# Mutational analysis of a minibinder against a DUF488 domain-containing protein

The target is a DUF488 domain-containing protein from Actinomycetota, and the sequence used here may represent one domain of it. The site spans strand residues, the loops next to them and flanking helices, mixing hydrophobic side chains with charged ones.

Target sequence: MTAHHQIFEIVSVGYERRTIEEFVAILNVNRIELLVDVRLNPISRKRGFSKTALARALAEVGIVYRHERSLGNPKENRDPFRLGHQSARDRYVRHLQNGASAAYGSVITLARDGRIALLCYEREHSDCHRSCILEIAQEEFPDLRVLTL

Starting design, a 92-residue minibinder: MSKVERIIRMLLGGITPEHVDDLLITVKYADFDAAEVAEAFRRLEEEAGAGEEEKRRLYRELRELAEAGETDPKVVVAKGVIAVAEINARNQ

In silico complex, binder last:
């Protein structure tokens, strides 16, 4: 029997400048099994990226969808975060530790059980609070790998 | 990922009532059959750990329900999602 154990890895992905068709294809090529939507408000004017439409598109190709609202970045913190303000990153980390610790724990558990991706809008990993989630996760679990798409 | 594994993945990770509607979208658009559903709950029953007796009983009951063949397999999965979410919420 081959010893098969999935790598402890989380994929980081945004949908900025991607169609729903391109986005689903990227997930399939990367063998994503479950997508965790970390948007505070999972609504988009871009076709296919509001919660229900996205979940349907993913279900049709066999990818499970979960929304973790508590992992969202508060609206007032989004622009400062994107500008690289340390105070915004510190505010998000405090949120992660106080109001979002259960959802963060779920992400870790899910990642150990299979290949998952974290989703928000921004194409660039560092522009999105998902980078902060994964930074904290790598500090806690040094064996965690992160792949940015 | 097999349909059996997909069902299992929906139920793990500490789901609560706030996740239910989103997960039921996956159930609605998946084409699960009774054998796949029964196997998923069989594996969940076997893997339920110490302190998870309520879930173990639930998984057994849902496996039996799927095996009976009188309930739409998607409904069996939906019952599982709702019940696991409720159990987790009570145990917080």
């Amino acid at each position: 029997m081959t010893a098969h154990h999935q790598i402890f890895e989380i994929v980081s992905v945004g949908y900025e400048r991607r169609t729903i068709e391109e986005f689903v294809a990227i997930l399939n090529v990367n063998r994503i099994e479950l997508l965790v939507d970390v948007r505070l408000n999972p609504i988009s004017r871009k076709r296919g990226f509001s919660k229900t439409a996205l979940a349907r598109a993913l279900a049709e190709v066999g990818i499970v969808y979960r929304h973790e609202r508590s992992l969202g970045n508060p609206k007032e913190n989004r622009d400062p975060f994107r500008l690289g303000h340390q105070s915004a990153r510190d505010r998000y980390v405090r949120h992660l530790q106080n109001g979002a610790s259960a959802a963060y724990g779920s992400v870790i558990t899910l990642a150990r059980d299979g290949r998952i991706a974290l989703l928000c809008y921004e194409r660039e990993h560092s522009d999105c609070h998902r980078s902060c989630i994964l930074e904290i996760a790598q500090e806690e679990f040094p064996d965690l790998r992160v792949l940015t798409l | 990922m097999s349909k059996v594994e997909r069902i299992i993945r929906m139920l793990l990770g500490g789901i609560t009532p706030e996740h239910v509607d989103d997960l039921l979208i996956t159930v609605k658009y998946a084409d699960f059959d009774a054998a796949e559903v029964a196997e998923a709950f069989r594996r969940l029953e076997e893997e339920a750990g110490a302190g998870e007796e309520e879930k173990r009983r639930l998984y057994r009951e849902l496996r039996e329900l799927a095996e009976a063949g009188e309930t739409d397999p998607k409904v069996v999965v939906a019952k599982g999602v709702i019940a696991v979410a409720e159990i987790n919420a009570r145990n917080q």

All structures and binding effects described here are predicted by computation, and none has been measured.

In the starting design, binder helix 1 lies against target Glu33, Leu34 and Val64, and the following loop meets target Arg66 and Ser106. Helix 2 runs from target Glu68 past Lys51 to Arg56. Each candidate is built from, and compared with, the best design so far, called the template.

## The end of helix 1 and a distant loop

The first candidate changes binder Leu12 to Phe at the end of helix 1, where the leucine's backbone hydrogen-bonds to target Arg66. It ranks higher and becomes the template. Phe12 itself has no persistent contact with the target, but the binder settles into a different pose. Binder Arg6 takes over from Arg9 in the salt bridge to target Glu33, and binder Met10 reaches target Leu34. The benefit is probably indirect, arising from how helix 1 sits.

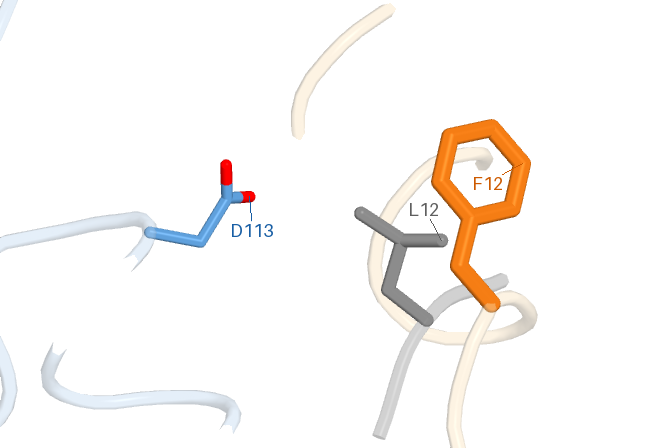
Binder Leu12 to Phe near target Asp113, with the old side chain in gray, the new one in orange and the target in blue. Each close-up shows one of several predicted models, with close polar atoms joined by dashes; the description keeps to bonds found in a majority of the models.

Binder Gly51 to Asp alters a loop residue that makes no lasting contact with the target. The mutation is predicted to be harmless, with no gain, and is not kept. Asp51 also stays clear of the target, which likely explains the result, although a salt bridge appears elsewhere between binder Glu18 and target Arg69.

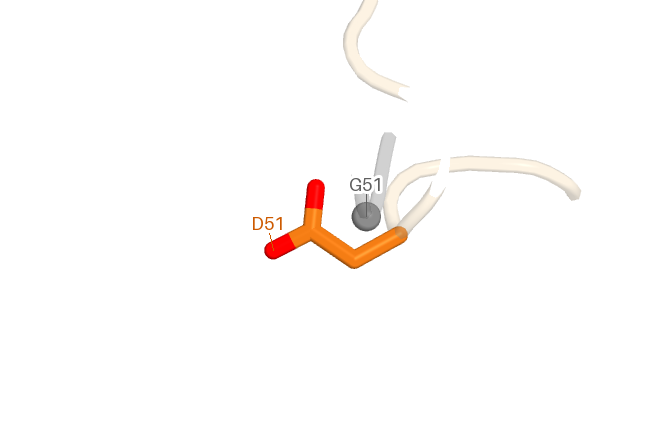
Binder Gly51 to Asp, with no target residue near enough to be drawn.

## Polar contacts of helices 1 and 2

Binder Asp22 in helix 2 forms a salt bridge with target Lys51, touches Tyr65 and hydrogen-bonds to the backbone of His67. With Asp22 to Trp, the ranking is essentially unchanged and the template stands. The tryptophan only rests against Lys51, while binder Arg6 gains a salt bridge with target Asp113. The polar contacts of Asp22 thus seem dispensable, or at least readily offset.

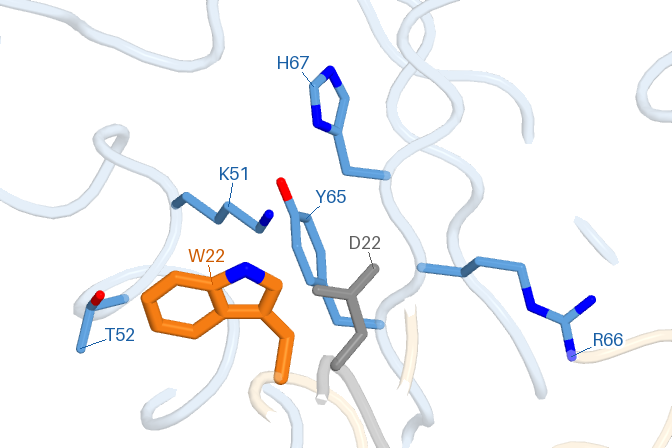
Binder Asp22 to Trp, with target Lys51, Thr52, Tyr65, Arg66 and His67.

The next candidate combines Lys3 to Ala with Arg9 to Pro in helix 1. In the template, Lys3 has no regular partner on the target and Arg9 only grazes target Asp113. The pair underperforms severely in silico and is discarded. Neither new residue holds a contact, and binder Met10 loses its packing against target Arg66. Proline lacks the amide hydrogen that a helix needs, making it the likelier cause, but the two mutations are not separated.

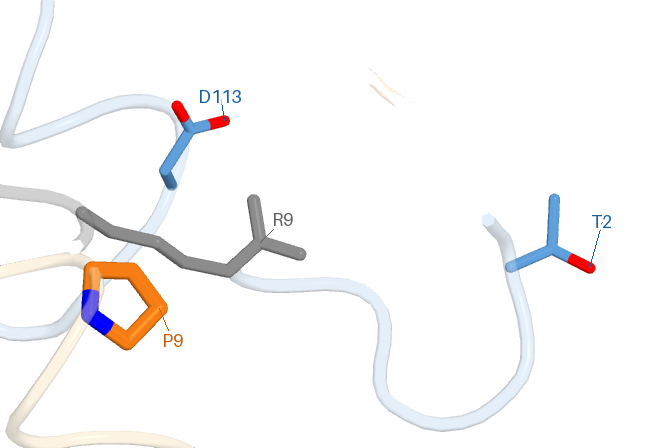
Binder Arg9 to Pro, with target Thr2 and Asp113.

Asp22 to Glu lengthens the binder's acidic side chain that pairs with target Lys51 and the His67 backbone. By the model, this candidate is about as likely to bind as the template, which is retained. Glu22 preserves both interactions and also touches target Arg66, while binder His19 loses its packing with Glu68. With residues as different as Trp and Glu accepted, position 22 appears permissive.

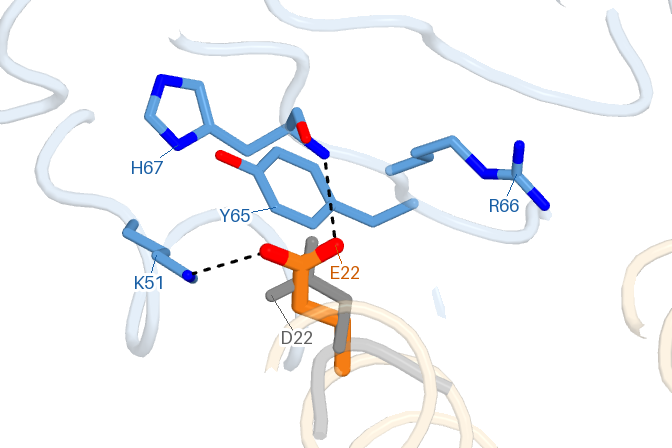
Binder Asp22 to Glu, with target Lys51, Tyr65, Arg66 and His67.

One turn earlier in helix 2, His19 to Arg replaces a histidine that lies against target Arg66 and Glu68 and hydrogen-bonds to the latter. The candidate ranks far lower and is dropped. Arg19 forms a salt bridge with Glu68 but also brings positive charge close to Arg66, and binder Asp22 loses its contacts with target Tyr65 and His67. A compact, largely neutral ring probably fits between these opposite charges better than a long cation does.

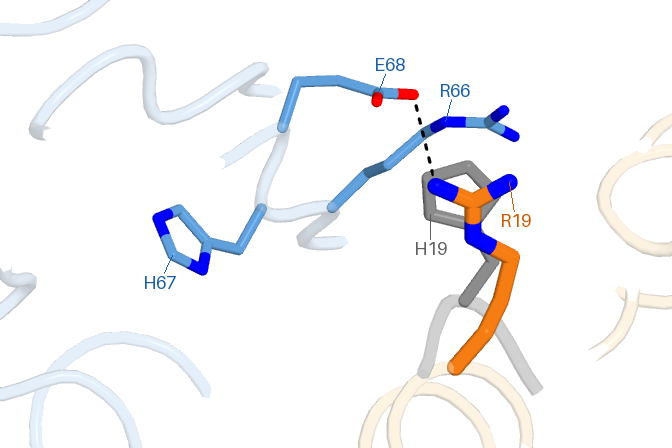
Binder His19 to Arg, with target Arg66, His67 and Glu68.

## Contacts around Glu33 and Arg56

Arg6 to Asn and Tyr29 to Gln are tested together. Binder Arg6 makes a salt bridge with target Glu33 and touches Val64, while Tyr29 in helix 2 leans on target Arg56. The combination is predicted to be neutral, so the template does not change. Asn6 hydrogen-bonds to Glu33, and Gln29 hydrogen-bonds to the Arg56 backbone and touches Ala59. Binder Met10 also gains contact with target Glu33, Leu110 and Asp113. Uncharged polar residues may be adequate at both positions, though opposing effects could cancel.

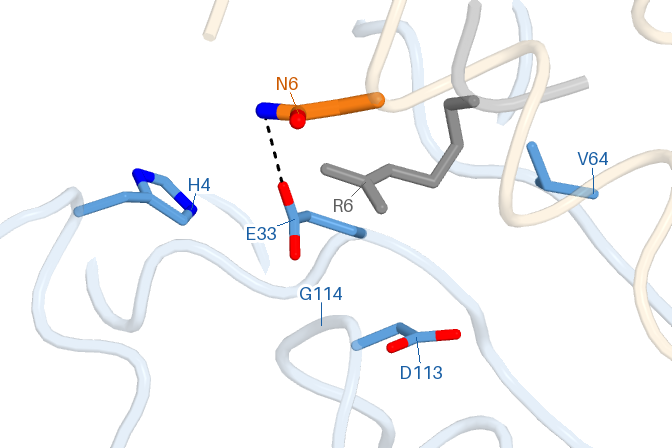
Binder Arg6 to Asn, with target His4, Glu33, Val64, Asp113 and Gly114.

Another candidate pairs Met10 to Asp with Tyr29 to Asp. Binder Met10 nestles against target Leu34, Val64 and Arg66, with a backbone hydrogen bond to Arg66, and Tyr29 contacts Arg56. The model finds this design much less likely to bind, and it is not carried forward. The pose moves, Asp10 retains only Val64 while sitting near the like charge of Glu33, and Asp29 scarcely reaches Arg56 and Ala59. Placing a carboxylate on a hydrophobic patch beside an acid is a plausible cause, but Asp29 may contribute too.

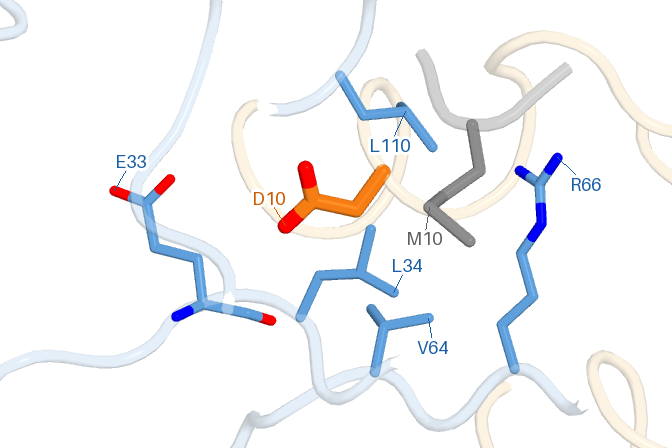
Binder Met10 to Asp, with target Glu33, Leu34, Val64, Arg66 and Leu110.

Arg9 to Gln, on its own, replaces the helix 1 arginine that just brushes target Asp113. This mutation is predicted to be strongly harmful and is rejected. Gln9 touches target Leu34, but the binder repositions, losing the salt bridge from Arg6 to Glu33 and the contact of Met10 with Leu34. Both had arrived with Phe12. Arg9 may therefore help maintain the template's pose, although its slight direct contact does not explain how.

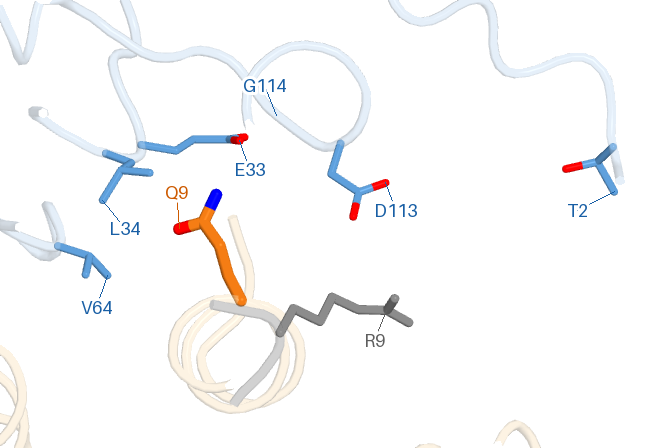
Binder Arg9 to Gln, with target Thr2, Glu33, Leu34, Val64, Asp113 and Gly114.

## The connecting loop and the surface around Val64

Gly13 to Ala adds a methyl group in the loop between helices 1 and 2, where the template's glycine has no consistent contact with the target. The candidate outperforms the template in silico and replaces it. The backbone of Ala13 hydrogen-bonds to target Arg66. In an altered pose, binder Lys3 bonds to the backbone of target Val61, Ile7 meets Gly62 and Met10 meets Glu33. Alanine is less flexible than glycine and may favor this arrangement, although glycine makes the same Arg66 bond in the starting design.

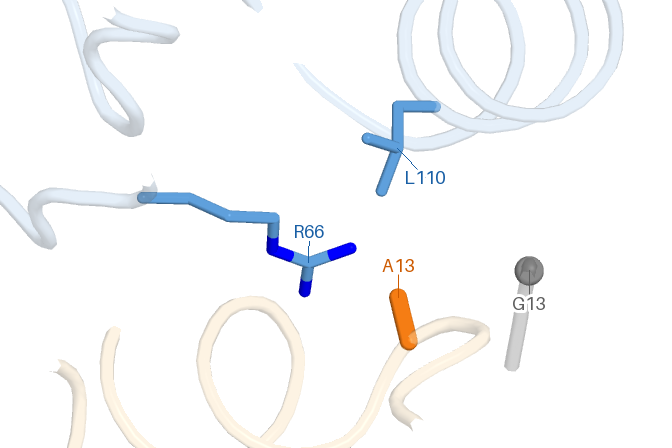
Binder Gly13 to Ala, with target Arg66 and Leu110 and the old binder superimposed on the new pose.

Leu11 to Ile and Leu23 to Ile exchange two binder leucines for their isomer. Leu11 in helix 1 contacts target Val64, and Leu23 in helix 2 lightly touches Val64 and Tyr65. This candidate ranks lower and is set aside. Ile11 still meets Val64 and Ile23 still skims Tyr65, but binder Met10 loses target Leu34. Branching close to the backbone may disturb the fit of the helices, though the contacts change little and neither mutation can be singled out.

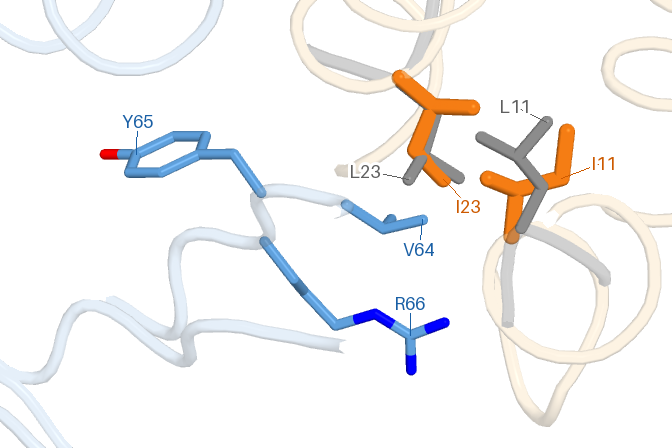
Binder Leu11 to Ile and Leu23 to Ile, with target Val64, Tyr65 and Arg66.

## Helix 3 and the far end of helix 2

Glu47 to Asn removes a charge from binder helix 3, at a position with no sustained target contact. The ranking stays about level, and the mutation is not adopted. Asn47 is equally uninvolved and the other contacts are unchanged, as expected for a residue outside the interface.

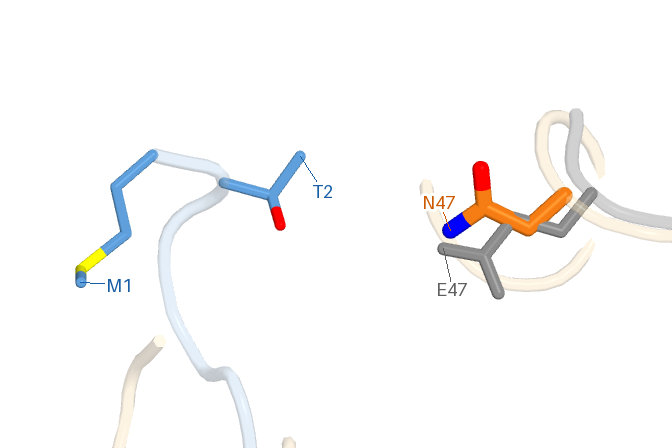
Binder Glu47 to Asn, with target Met1 and Thr2.

Tyr29 to Arg replaces the binder ring that rests on target Arg56. The change is predicted to be harmful, and Tyr29 stays. Arg29 touches Arg56 and Ala59 but places two positive groups side by side. Contacts from binder Ile7 to target Gly62 and from Thr26 to Ala59 are also lost. Repulsion is a likely reason, and it would not arise with tyrosine or the glutamine tested earlier.

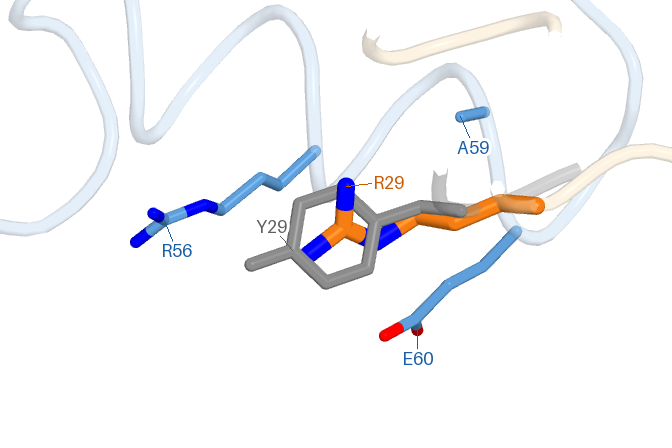
Binder Tyr29 to Arg, with target Arg56, Ala59 and Glu60.

## The Leu34 patch and neighboring helices

Met10 to Phe is combined with Gly14 to Leu. Binder Met10 now contacts target Glu33, Leu34, Val64, Asp113 and Gly114, while Gly14 in the loop hardly touches Arg66. By the model, the candidate is more likely to bind, and it becomes the template. Phe10 keeps the methionine's contacts, including the backbone bond to Arg66, and extends to target Leu110 and Ile116. Leu14 lies against Ser106 and Thr109 on a target helix. Both mutations plausibly bury more nonpolar surface, and their contributions cannot be divided.

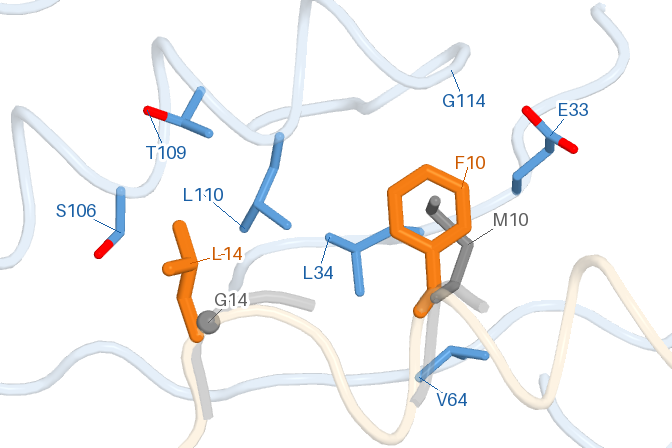
Binder Met10 to Phe and Gly14 to Leu, with target Glu33, Leu34, Val64, Ser106, Thr109, Leu110 and Gly114.

Ala13 to Gly restores the original loop residue, together with Asp21 to Glu in helix 2. Binder Ala13 bonds through its backbone to target Arg66, and Asp21 has no stable contact. The candidate performs on a par with the template in silico, and neither mutation is kept. Gly13 makes the same bond, and Glu21 does not engage the target. The methyl group may matter less once Phe10 and Leu14 are present, although an offsetting effect of Glu21 is not excluded.

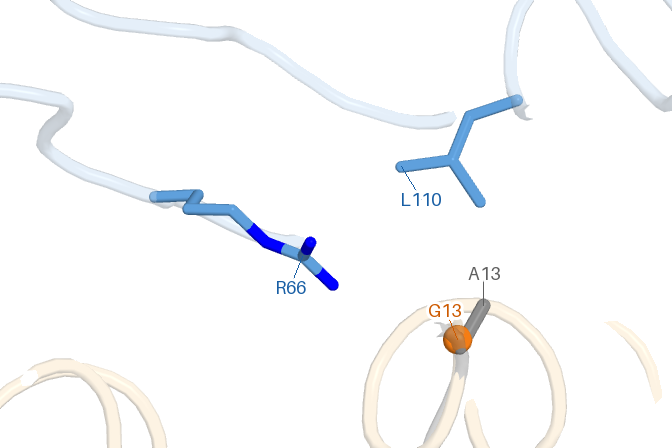
Binder Ala13 to Gly, with target Arg66 and Leu110.

Thr26 to Ile enlarges a helix 2 residue that sits against target Ala59 and Val64. It ranks much lower, leaving the template in place. Ile26 additionally touches target Ala55 and Tyr65, but binder Leu11 loses Val64 and Phe10 loses Asp113. The larger side chain may crowd this spot and displace helix 1, so that extra local contact costs more than it provides.

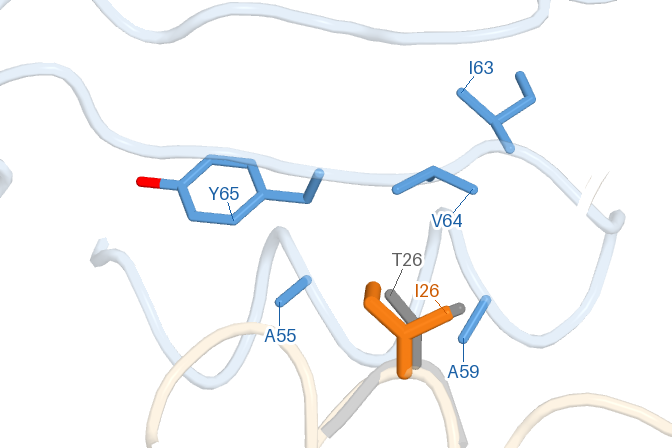
Binder Thr26 to Ile, with target Ala55, Ala59, Ile63, Val64 and Tyr65.

## What the target favors

The best design carries Met10 to Phe, Leu12 to Phe, Gly13 to Ala and Gly14 to Leu. It ranks far higher than the starting design, and its interface is predicted with confidence.

Final sequence: MSKVERIIRFLFALITPEHVDDLLITVKYADFDAAEVAEAFRRLEEEAGAGEEEKRRLYRELRELAEAGETDPKVVVAKGVIAVAEINARNQ

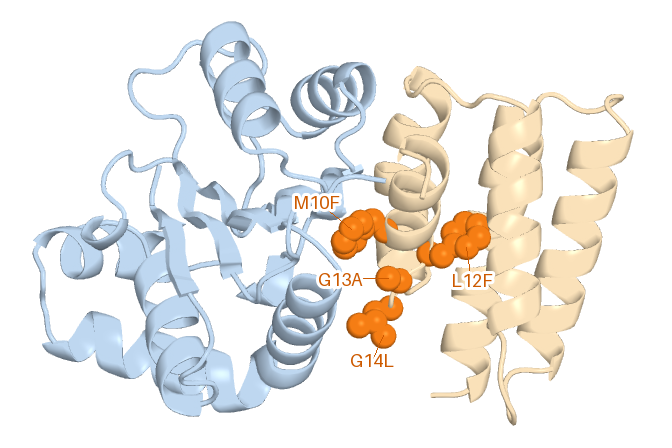
The final complex, with the target in pale blue, the binder in pale orange and side chains that differ from the start as orange spheres.

The predictions favor a large hydrophobic residue at binder position 10, covering target Leu34, Val64, Leu110 and Ile116, together with leucine at position 14 against Ser106 and Thr109. Binder Ile7 and Leu11 add cover over Val64, and the backbone at positions 10 and 13 hydrogen-bonds to target Arg66. Position 13 suits alanine, with glycine tolerated in the later design. Phe12 and Arg9 are favored despite little direct contact, probably through the pose.

Along helix 2, the model prefers histidine to arginine at position 19 beside target Arg66 and Glu68, and a small residue such as threonine at position 26. Tyrosine serves at position 29 against Arg56. The salt bridges from binder positions 6 and 22 appear replaceable, and the mutations at positions 47 and 51 make little difference.

The predictions argue against positive charge next to target Arg56 or Arg66, extra bulk at position 26 and replacing Arg9. On evidence from paired mutations only, they also disfavor an acid at position 10, proline within helix 1 and isoleucine at both positions 11 and 23.